A binder for this site on the ribonuclease P protein component from the PVC group of bacteria faces a mixed chemical problem. Aromatic and aliphatic side chains offer surface to bury, but they lie among charged and polar groups that give up water only at a cost. All structures and binding effects described here are computed, and none is measured.

Target sequence: MSTRLPGAKYRSVFDSGRVLKGRLMSAWVVRKPDAGRQAGVVVSKKSFHDAVDRNRAKRIMREAFRLSVDQVPGDSDWVLVGRSSLRGKKVADVAAELRWMCGRC

Starting nanobody sequence: QVQLVESGGGLVQPGGSLRLSCAASGFTNGLLNMGWFRQDPGKEREFVAALNRVFDDTAYADSVKGRFTISRDNAKNTLYLQMNNPKPEDTAVYYCARGYPIEDYENAEEADYWGQGTQVTVSS

Folding the sequences together gives this model.
Amino acid sequence: MSTRLPGAKYRSVFDSGRVLKGRLMSAWVVRKPDAGRQAGVVVSKKSFHDAVDRNRAKRIMREAFRLSVDQVPGDSDWVLVGRSSLRGKKVADVAAELRWMCGRC
Amino acid sequence: QVQLVESGGGLVQPGGSLRLSCAASGFTNGLLNMGWFRQDPGKEREFVAALNRVFDDTAYADSVKGRFTISRDNAKNTLYLQMNNPKPEDTAVYYCARGYPIEDYENAEEADYWGQGTQVTVSS
């Protein structure tokens, strides 16, 4: 089962989602009947200049979401937006913030 | 239906000021990733300024830094471009745009929605 949000759905999540602002990332979350525990990930080229750093940040956010999927509402689609404070953090740090976000959506 | 409508263009003296507005409608989250671009006849649109709510970030073309300011009024769902100390080379049609992907908000080719444009002419 894929937890990866299709690229075509990013726009709708940004257009209608609630914003949850954390220390490491912001999340845009939509709750609707045809949503299903999927996340897209985004980082800024201005905050993460090197492609290696951007890819690492995206990978960490995706892994944290996958490991937390049992806590994610079943009718939710997400876009996770990495903040510069994510640099140097680990999957466990992101997963903790994601748990906090899931309790608030 | 998404619409972007620019206004506030016209003739301005060098060293004066002019404020452009872009009224947005049809967006649920308002002005998410918005920008101003401009175009001379026969040339490609060039980036002027952008405001990205996702990263809480602004960007300006080097040619306008320190002179132009982008801002927004969420209550009116309106984007602004304050043009201070305009120069004759700032003469152009100015377009409001909403863009994706969010990661490269300075790229005109990634814009989803465009306004009709408003003419700014800086007199010599």

Numbering is sequential along each chain rather than by an antibody scheme. Every swap is in the binder and is judged against the parent sequence, the best design so far.

The first step swaps asparagine 29 to tyrosine in CDR1, where Asn29 hydrogen-bonds to the backbone of target Phe14, Asp15 and Gly17. With tyrosine in place, predicted binding falls. No reliable pose emerges, plausibly because a bulky ring cannot reproduce the small amide's bonds.

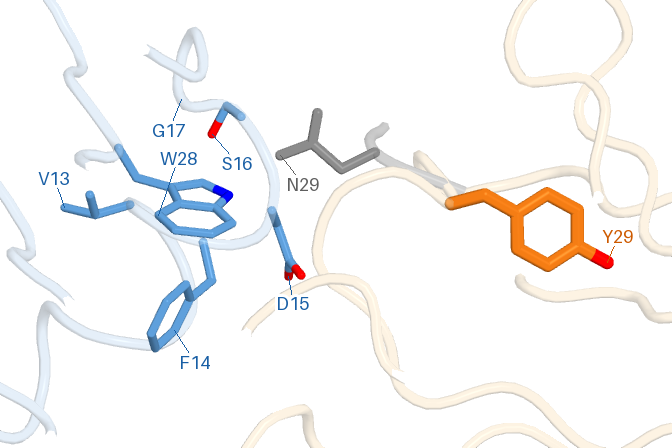
Asparagine 29 to tyrosine is shown with the old side chain gray, the new one orange and target residues, including Phe14, Asp15 and Gly17, blue. Throughout, dashed lines are the polar contacts of just the one model drawn; the text follows the consensus of the predictions, so the two can differ.

Valine 54 to tryptophan enlarges a CDR2 residue resting against target Phe14, Trp28 and Val81. Set against the parent sequence, the variant is a weaker predicted binder. Its placement is uncertain, and the indole may be too large for this patch.

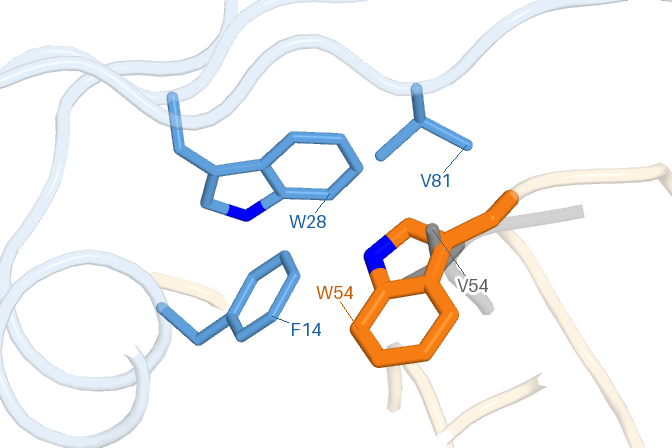
Valine 54 to tryptophan is shown beside target Phe14, Trp28 and Val81.

Asparagine 29 to alanine and tyrosine 100 to phenylalanine alter both the backbone-binding amide and a CDR3 ring that touches target Arg11 and Phe14 and hydrogen-bonds to Asp15. The pair impairs modelled binding and leaves the pose unresolved. Each swap removes a hydrogen-bonding group, so either could be responsible.

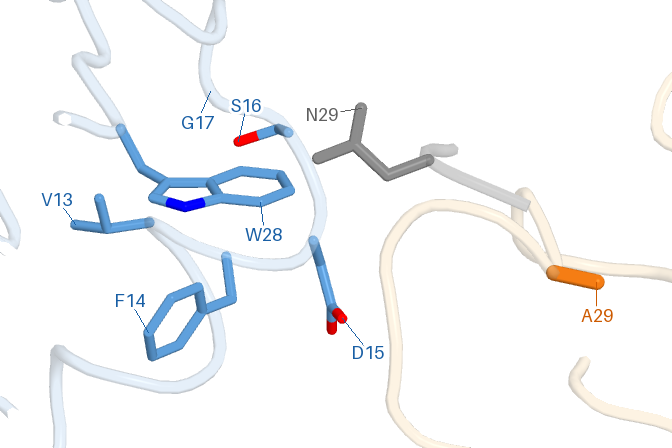
Asparagine 29 to alanine is overlaid on the earlier pose near target Phe14, Asp15 and Gly17.

Glutamate 110 to aspartate shortens a CDR3 residue with no persistent target contact. The swap is predicted to enhance affinity and is carried forward. Asp110 also stays off the target, while binder Thr58 and Tyr100 lose hydrogen bonds and binder Arg98 nears the like-charged target Arg11. The contacts do not explain the gain.

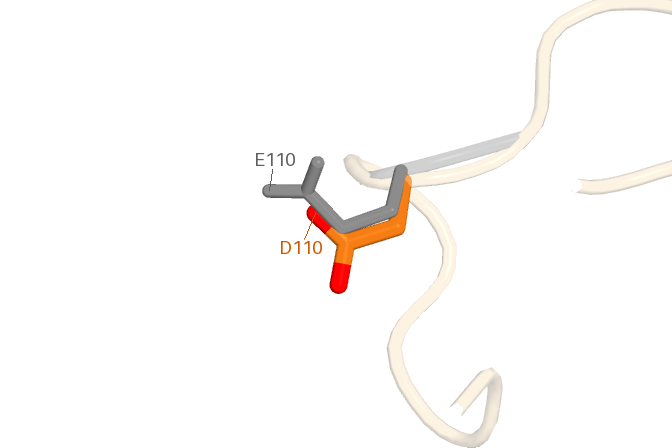
Glutamate 110 to aspartate is shown with the old binder laid onto the new pose.

Methionine 34 to alanine in CDR1 and glycine 99 to proline in CDR3 likewise change residues without lasting contacts. Together they strengthen computed binding and join the parent sequence. Neither new residue engages the target, although nearby packing rearranges, with binder Asp112 settling against target Arg11. Proline might stiffen the loop, but its contribution is not isolated.

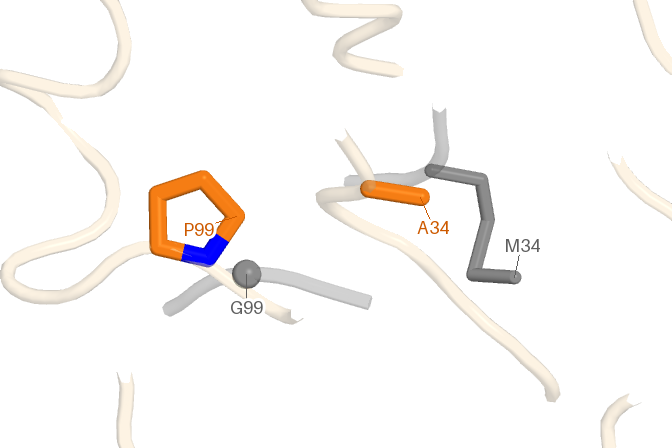
Glycine 99 to proline and methionine 34 to alanine are shown, with no target residue close enough to draw.

The next step combines asparagine 52 to aspartate and phenylalanine 55 to aspartate in CDR2 with proline 99 to serine. Of the old residues only Phe55 engages the target, at Val42, Val43, Ser44 and Val81. The swaps make the nanobody bind better in prediction, and all are kept.

The pose shifts. Asp55 hydrogen-bonds to target Ser47 and the Ser84 backbone and lies against Arg83, whereas Asp52 only grazes target Ser47 and Ser99 makes no stable contact. Binder Arg53 now meets target Trp28, and binder Val54 trades target Phe14 for Arg83. A carboxylate plausibly suits this polar, basic corner, though the credit belongs to the set.

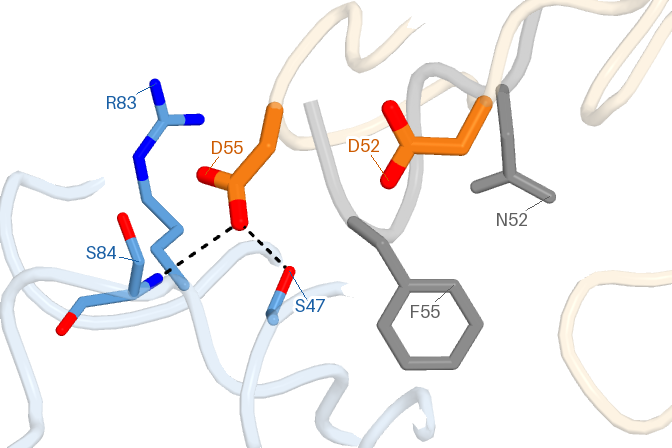
Phenylalanine 55 to aspartate and asparagine 52 to aspartate appear near target Ser47, Arg83 and Ser84, with the old binder laid onto the new pose.

Alanine 59 to valine and proline 101 to tyrosine change a CDR2 residue that brushes target Lys46 and a CDR3 residue lying on target Phe14. With both in place, predicted binding falls sharply. No dependable pose remains, perhaps because the larger side chains crowd the interface or the loop needs proline's constraint.

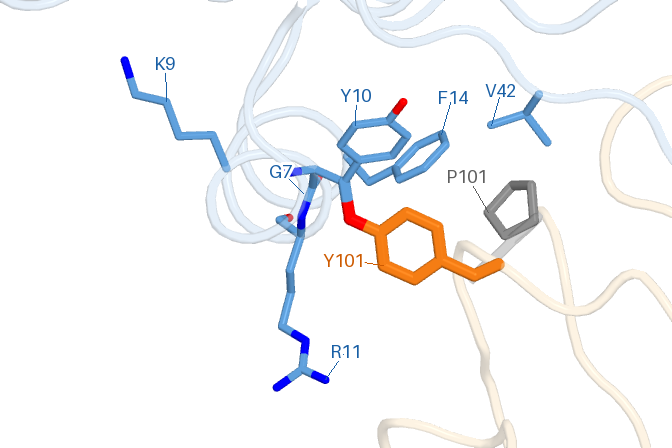
Proline 101 to tyrosine is shown near target Tyr10, Arg11, Phe14 and Val42.

Asparagine 29 to lysine comes with arginine 53 to tyrosine and aspartate 57 to glutamine. On the target, the old residues respectively bond to the Phe14 and Gly17 backbone, lean on Trp28 and bond to Ser47. The variant is a much weaker predicted binder than the parent sequence. Tyr53 still meets target Trp28, but Lys29 keeps only the Gly17 bond, Gln57 makes glancing contact, and binder Arg98 loses its salt bridge to target Asp15. These polar losses probably contribute.

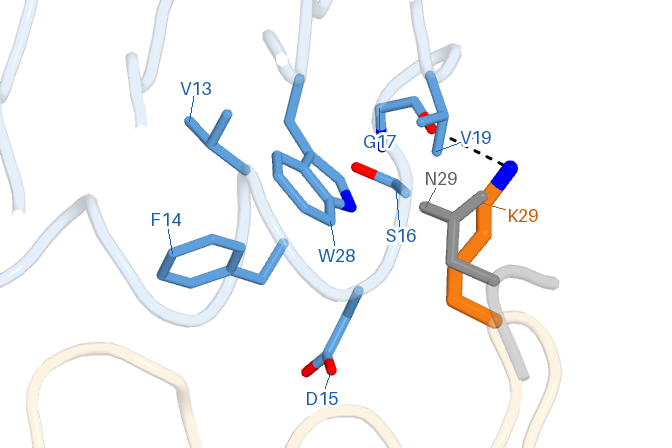
Asparagine 29 to lysine is shown near target Phe14, Asp15, Ser16 and Gly17.

Valine 54 to tyrosine, aspartate 55 to leucine and proline 101 to glycine come next. Val54 now sits against target Ser26, Trp28, Val81 and Arg83, with Asp55 bonded to target Ser47 and Ser84 and Pro101 on target Phe14. The combination severely impairs modelled binding, and no pose can be trusted. Crowding, lost hydrogen bonds and a looser loop are all possible causes.

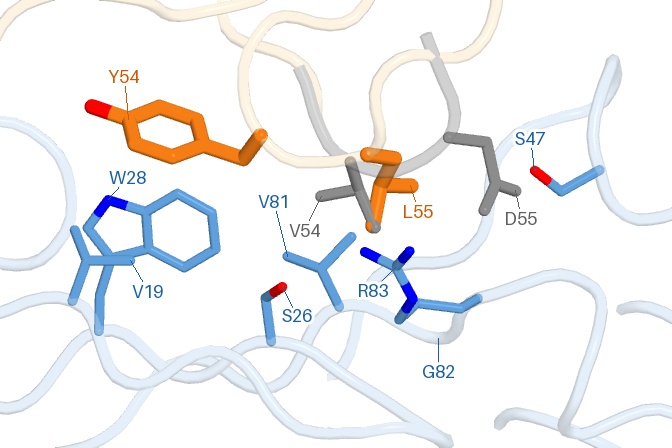
Valine 54 to tyrosine and aspartate 55 to leucine are shown near target Trp28, Ser47, Val81 and Arg83.

Leucine 32 to isoleucine, aspartate 52 to serine and isoleucine 102 to arginine span all three loops. Leu32 touches target Trp28, Asp52 skims target Ser47, and Ile102 rests on target Tyr10 and Val42. The set is predicted to reduce affinity greatly. Ile32 keeps its partner, Ser52 loses contact, and Arg102 approaches target Arg11. Repulsion there, with lost CDR2 packing, may outweigh a new salt bridge from binder Glu103 to target Arg54.

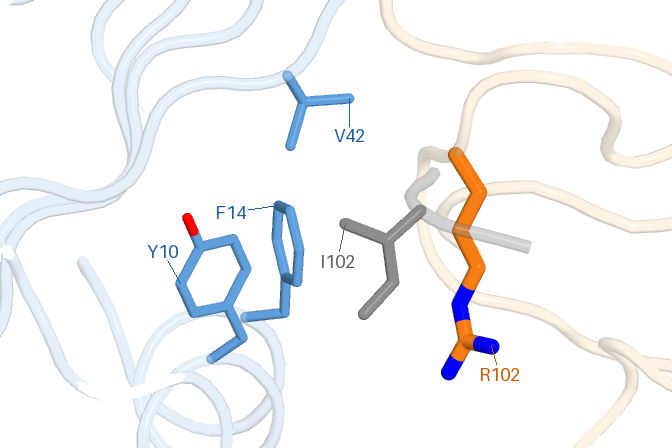
Isoleucine 102 to arginine is shown beside target Tyr10, Phe14 and Val42.

Tyrosine 100 to arginine accompanies isoleucine 102 to leucine. In the parent sequence Tyr100 covers target Arg11, Phe14 and Asp15 and has regained its Asp15 hydrogen bond, while Ile102 meets target Tyr10 and Val42. The swaps weaken computed binding markedly and give no credible pose. A positive charge beside target Arg11 is a plausible cause, though it is not tested alone.

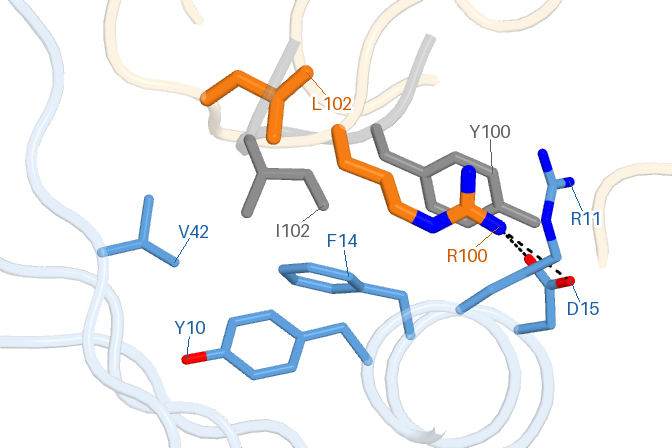
Isoleucine 102 to leucine and tyrosine 100 to arginine are shown near target Tyr10, Arg11, Asp15 and Val42.

Aspartate 57 to glycine, tyrosine 100 to leucine and isoleucine 102 to valine revisit those CDR3 contacts and the Asp57 bond to target Ser47. They are expected to make the nanobody bind worse. Leu100 still covers target Arg11 and Phe14 but cannot bond to Asp15, Gly57 loses contact, and Val102 just reaches target Ser44. New interactions through binder Glu103 apparently fail to compensate.

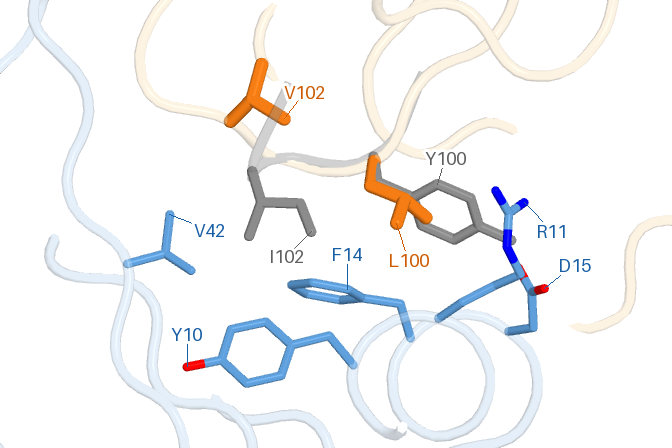
Tyrosine 100 to leucine and isoleucine 102 to valine are shown near target Arg11, Phe14, Asp15 and Val42.

Arginine 98 to histidine changes the CDR3 residue that forms a salt bridge with target Asp15. With histidine in place, predicted binding falls. Shorter and mostly neutral, His98 holds no target contact, which suggests that the ion pair matters.

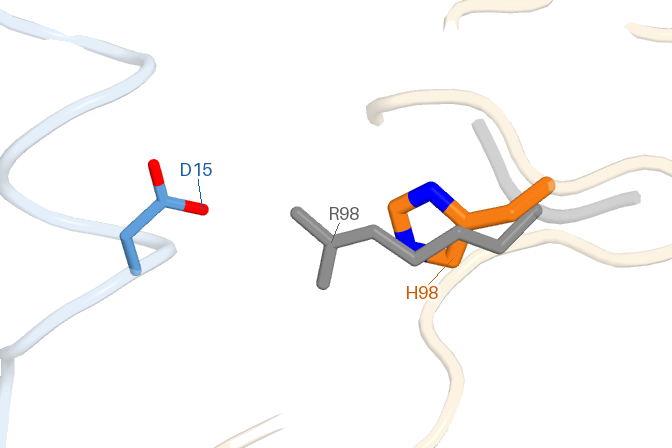
Arginine 98 to histidine is shown beside target Asp15.

Aspartate 55 to arginine reverses the charge facing target Ser47, Arg83 and Ser84. Against the parent sequence, this is a far weaker predicted binder, with no well-defined pose. A long cation probably forfeits the hydrogen bonds and repels target Arg83.

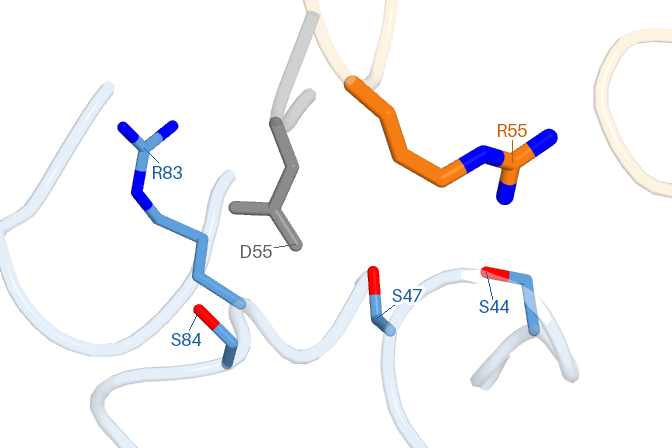
Aspartate 55 to arginine is shown near target Ser47, Arg83 and Ser84.

Tyrosine 100 to phenylalanine, now alone, changes the ring that lies on target Arg11 and Phe14 and bonds to Asp15. The swap strongly impairs modelled binding and leaves the placement in doubt. Because only the hydroxyl is removed, its bond to target Asp15 appears important in this parent sequence.

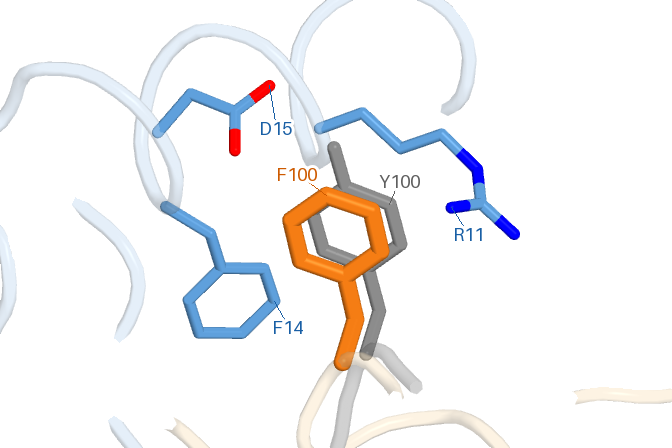
Tyrosine 100 to phenylalanine is shown beside target Arg11, Phe14 and Asp15.

Isoleucine 102 to glycine removes the side chain resting on target Tyr10 and Val42. The swap is predicted to enhance affinity and is retained. Gly102 only brushes target Val42 and Val43, so its contacts do not explain the gain; glycine's backbone freedom may let CDR3 settle more comfortably.

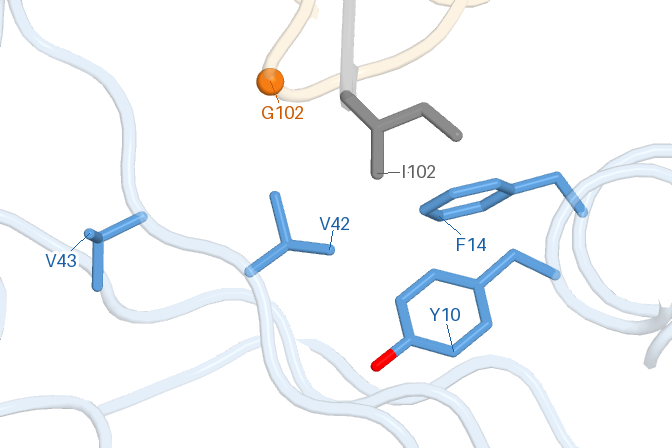
Isoleucine 102 to glycine is shown near target Tyr10, Phe14, Val42 and Val43.

Threonine 28 to tyrosine, asparagine 29 to methionine and tyrosine 100 to arginine surround target Asp15. Thr28 lightly touches it and target Ser16, Asn29 bonds to the nearby backbone, and Tyr100 bonds to it directly. The swaps greatly weaken computed binding, with no convincing pose. Loss of the amide and hydroxyl bonds would fit the earlier steps.

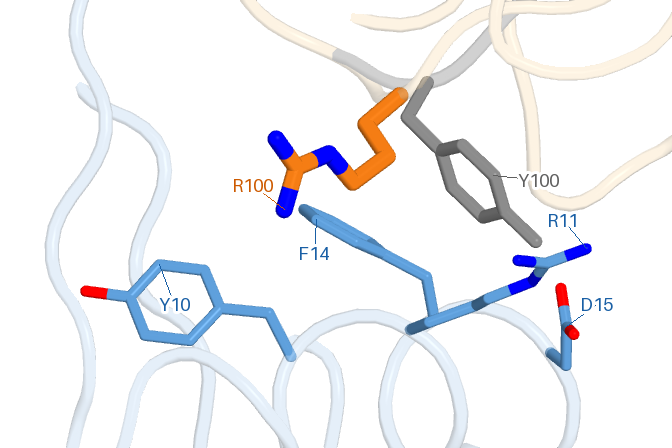
Tyrosine 100 to arginine is shown near target Tyr10, Arg11, Phe14 and Asp15.

Threonine 28 to serine, aspartate 55 to threonine and proline 101 to alanine alter, respectively, light contact with target Asp15 and Ser16, bonds to target Ser47 and Ser84, and packing against target Phe14 and Val81. The nanobody is expected to bind much worse and cannot be placed reliably. The missing carboxylate or proline ring may be responsible.

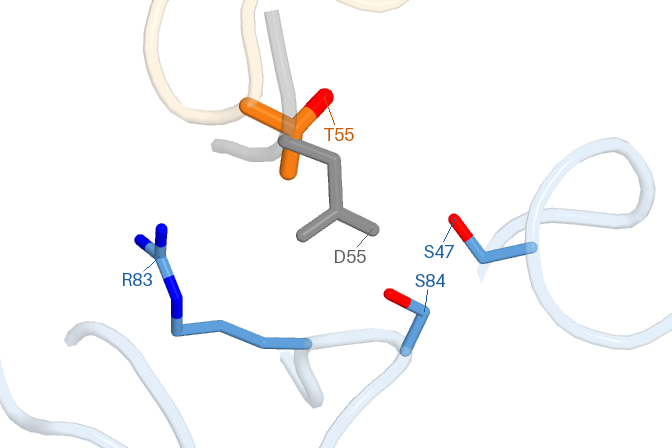
Aspartate 55 to threonine is overlaid on the earlier pose near target Ser47, Arg83 and Ser84.

The best design overall is thus the one that gains Gly102, and it also differs from the start by Ala34, Asp52, Asp55, Ser99 and Asp110. It is predicted to bind far better than the starting nanobody, through a confidently modelled interface.

Final sequence: QVQLVESGGGLVQPGGSLRLSCAASGFTNGLLNAGWFRQDPGKEREFVAALDRVDDDTAYADSVKGRFTISRDNAKNTLYLQMNNPKPEDTAVYYCARSYPGEDYENAEDADYWGQGTQVTVSS

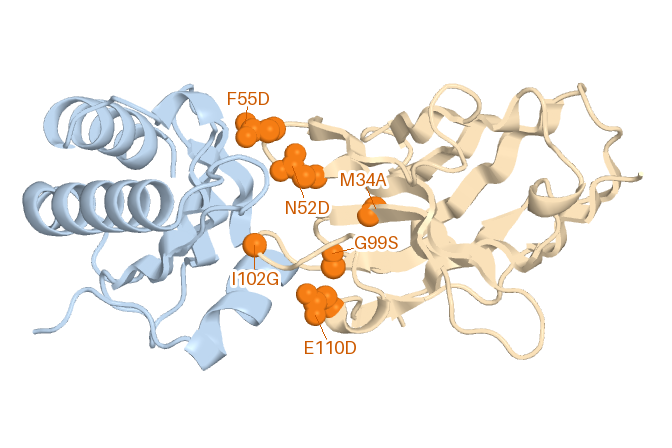
The final complex is shown with the target pale blue, the binder pale orange and side chains that differ from the start as orange spheres.

The predictions favor compact packing flanked by well-matched polar groups. Binder Leu32, Arg53, Val54 and Pro101 cover the patch formed by target Phe14, Trp28 and Val81. Around target Asp15, the preferred binder residues are a backbone-bonding amide at 29, arginine at 98 and tyrosine, with its hydroxyl, at 100. Aspartate at 55 suits target Ser47, Arg83 and Ser84, and glycine is preferred to isoleucine at 102. Binder Glu103 and Glu106 pair with target Arg11 and Lys46, although no swap tests them. The predictions disfavor large rings at 29 and 54 and positive charge at 55; combined swaps also caution, less conclusively, against arginine at 100 or 102 and against replacing Pro101.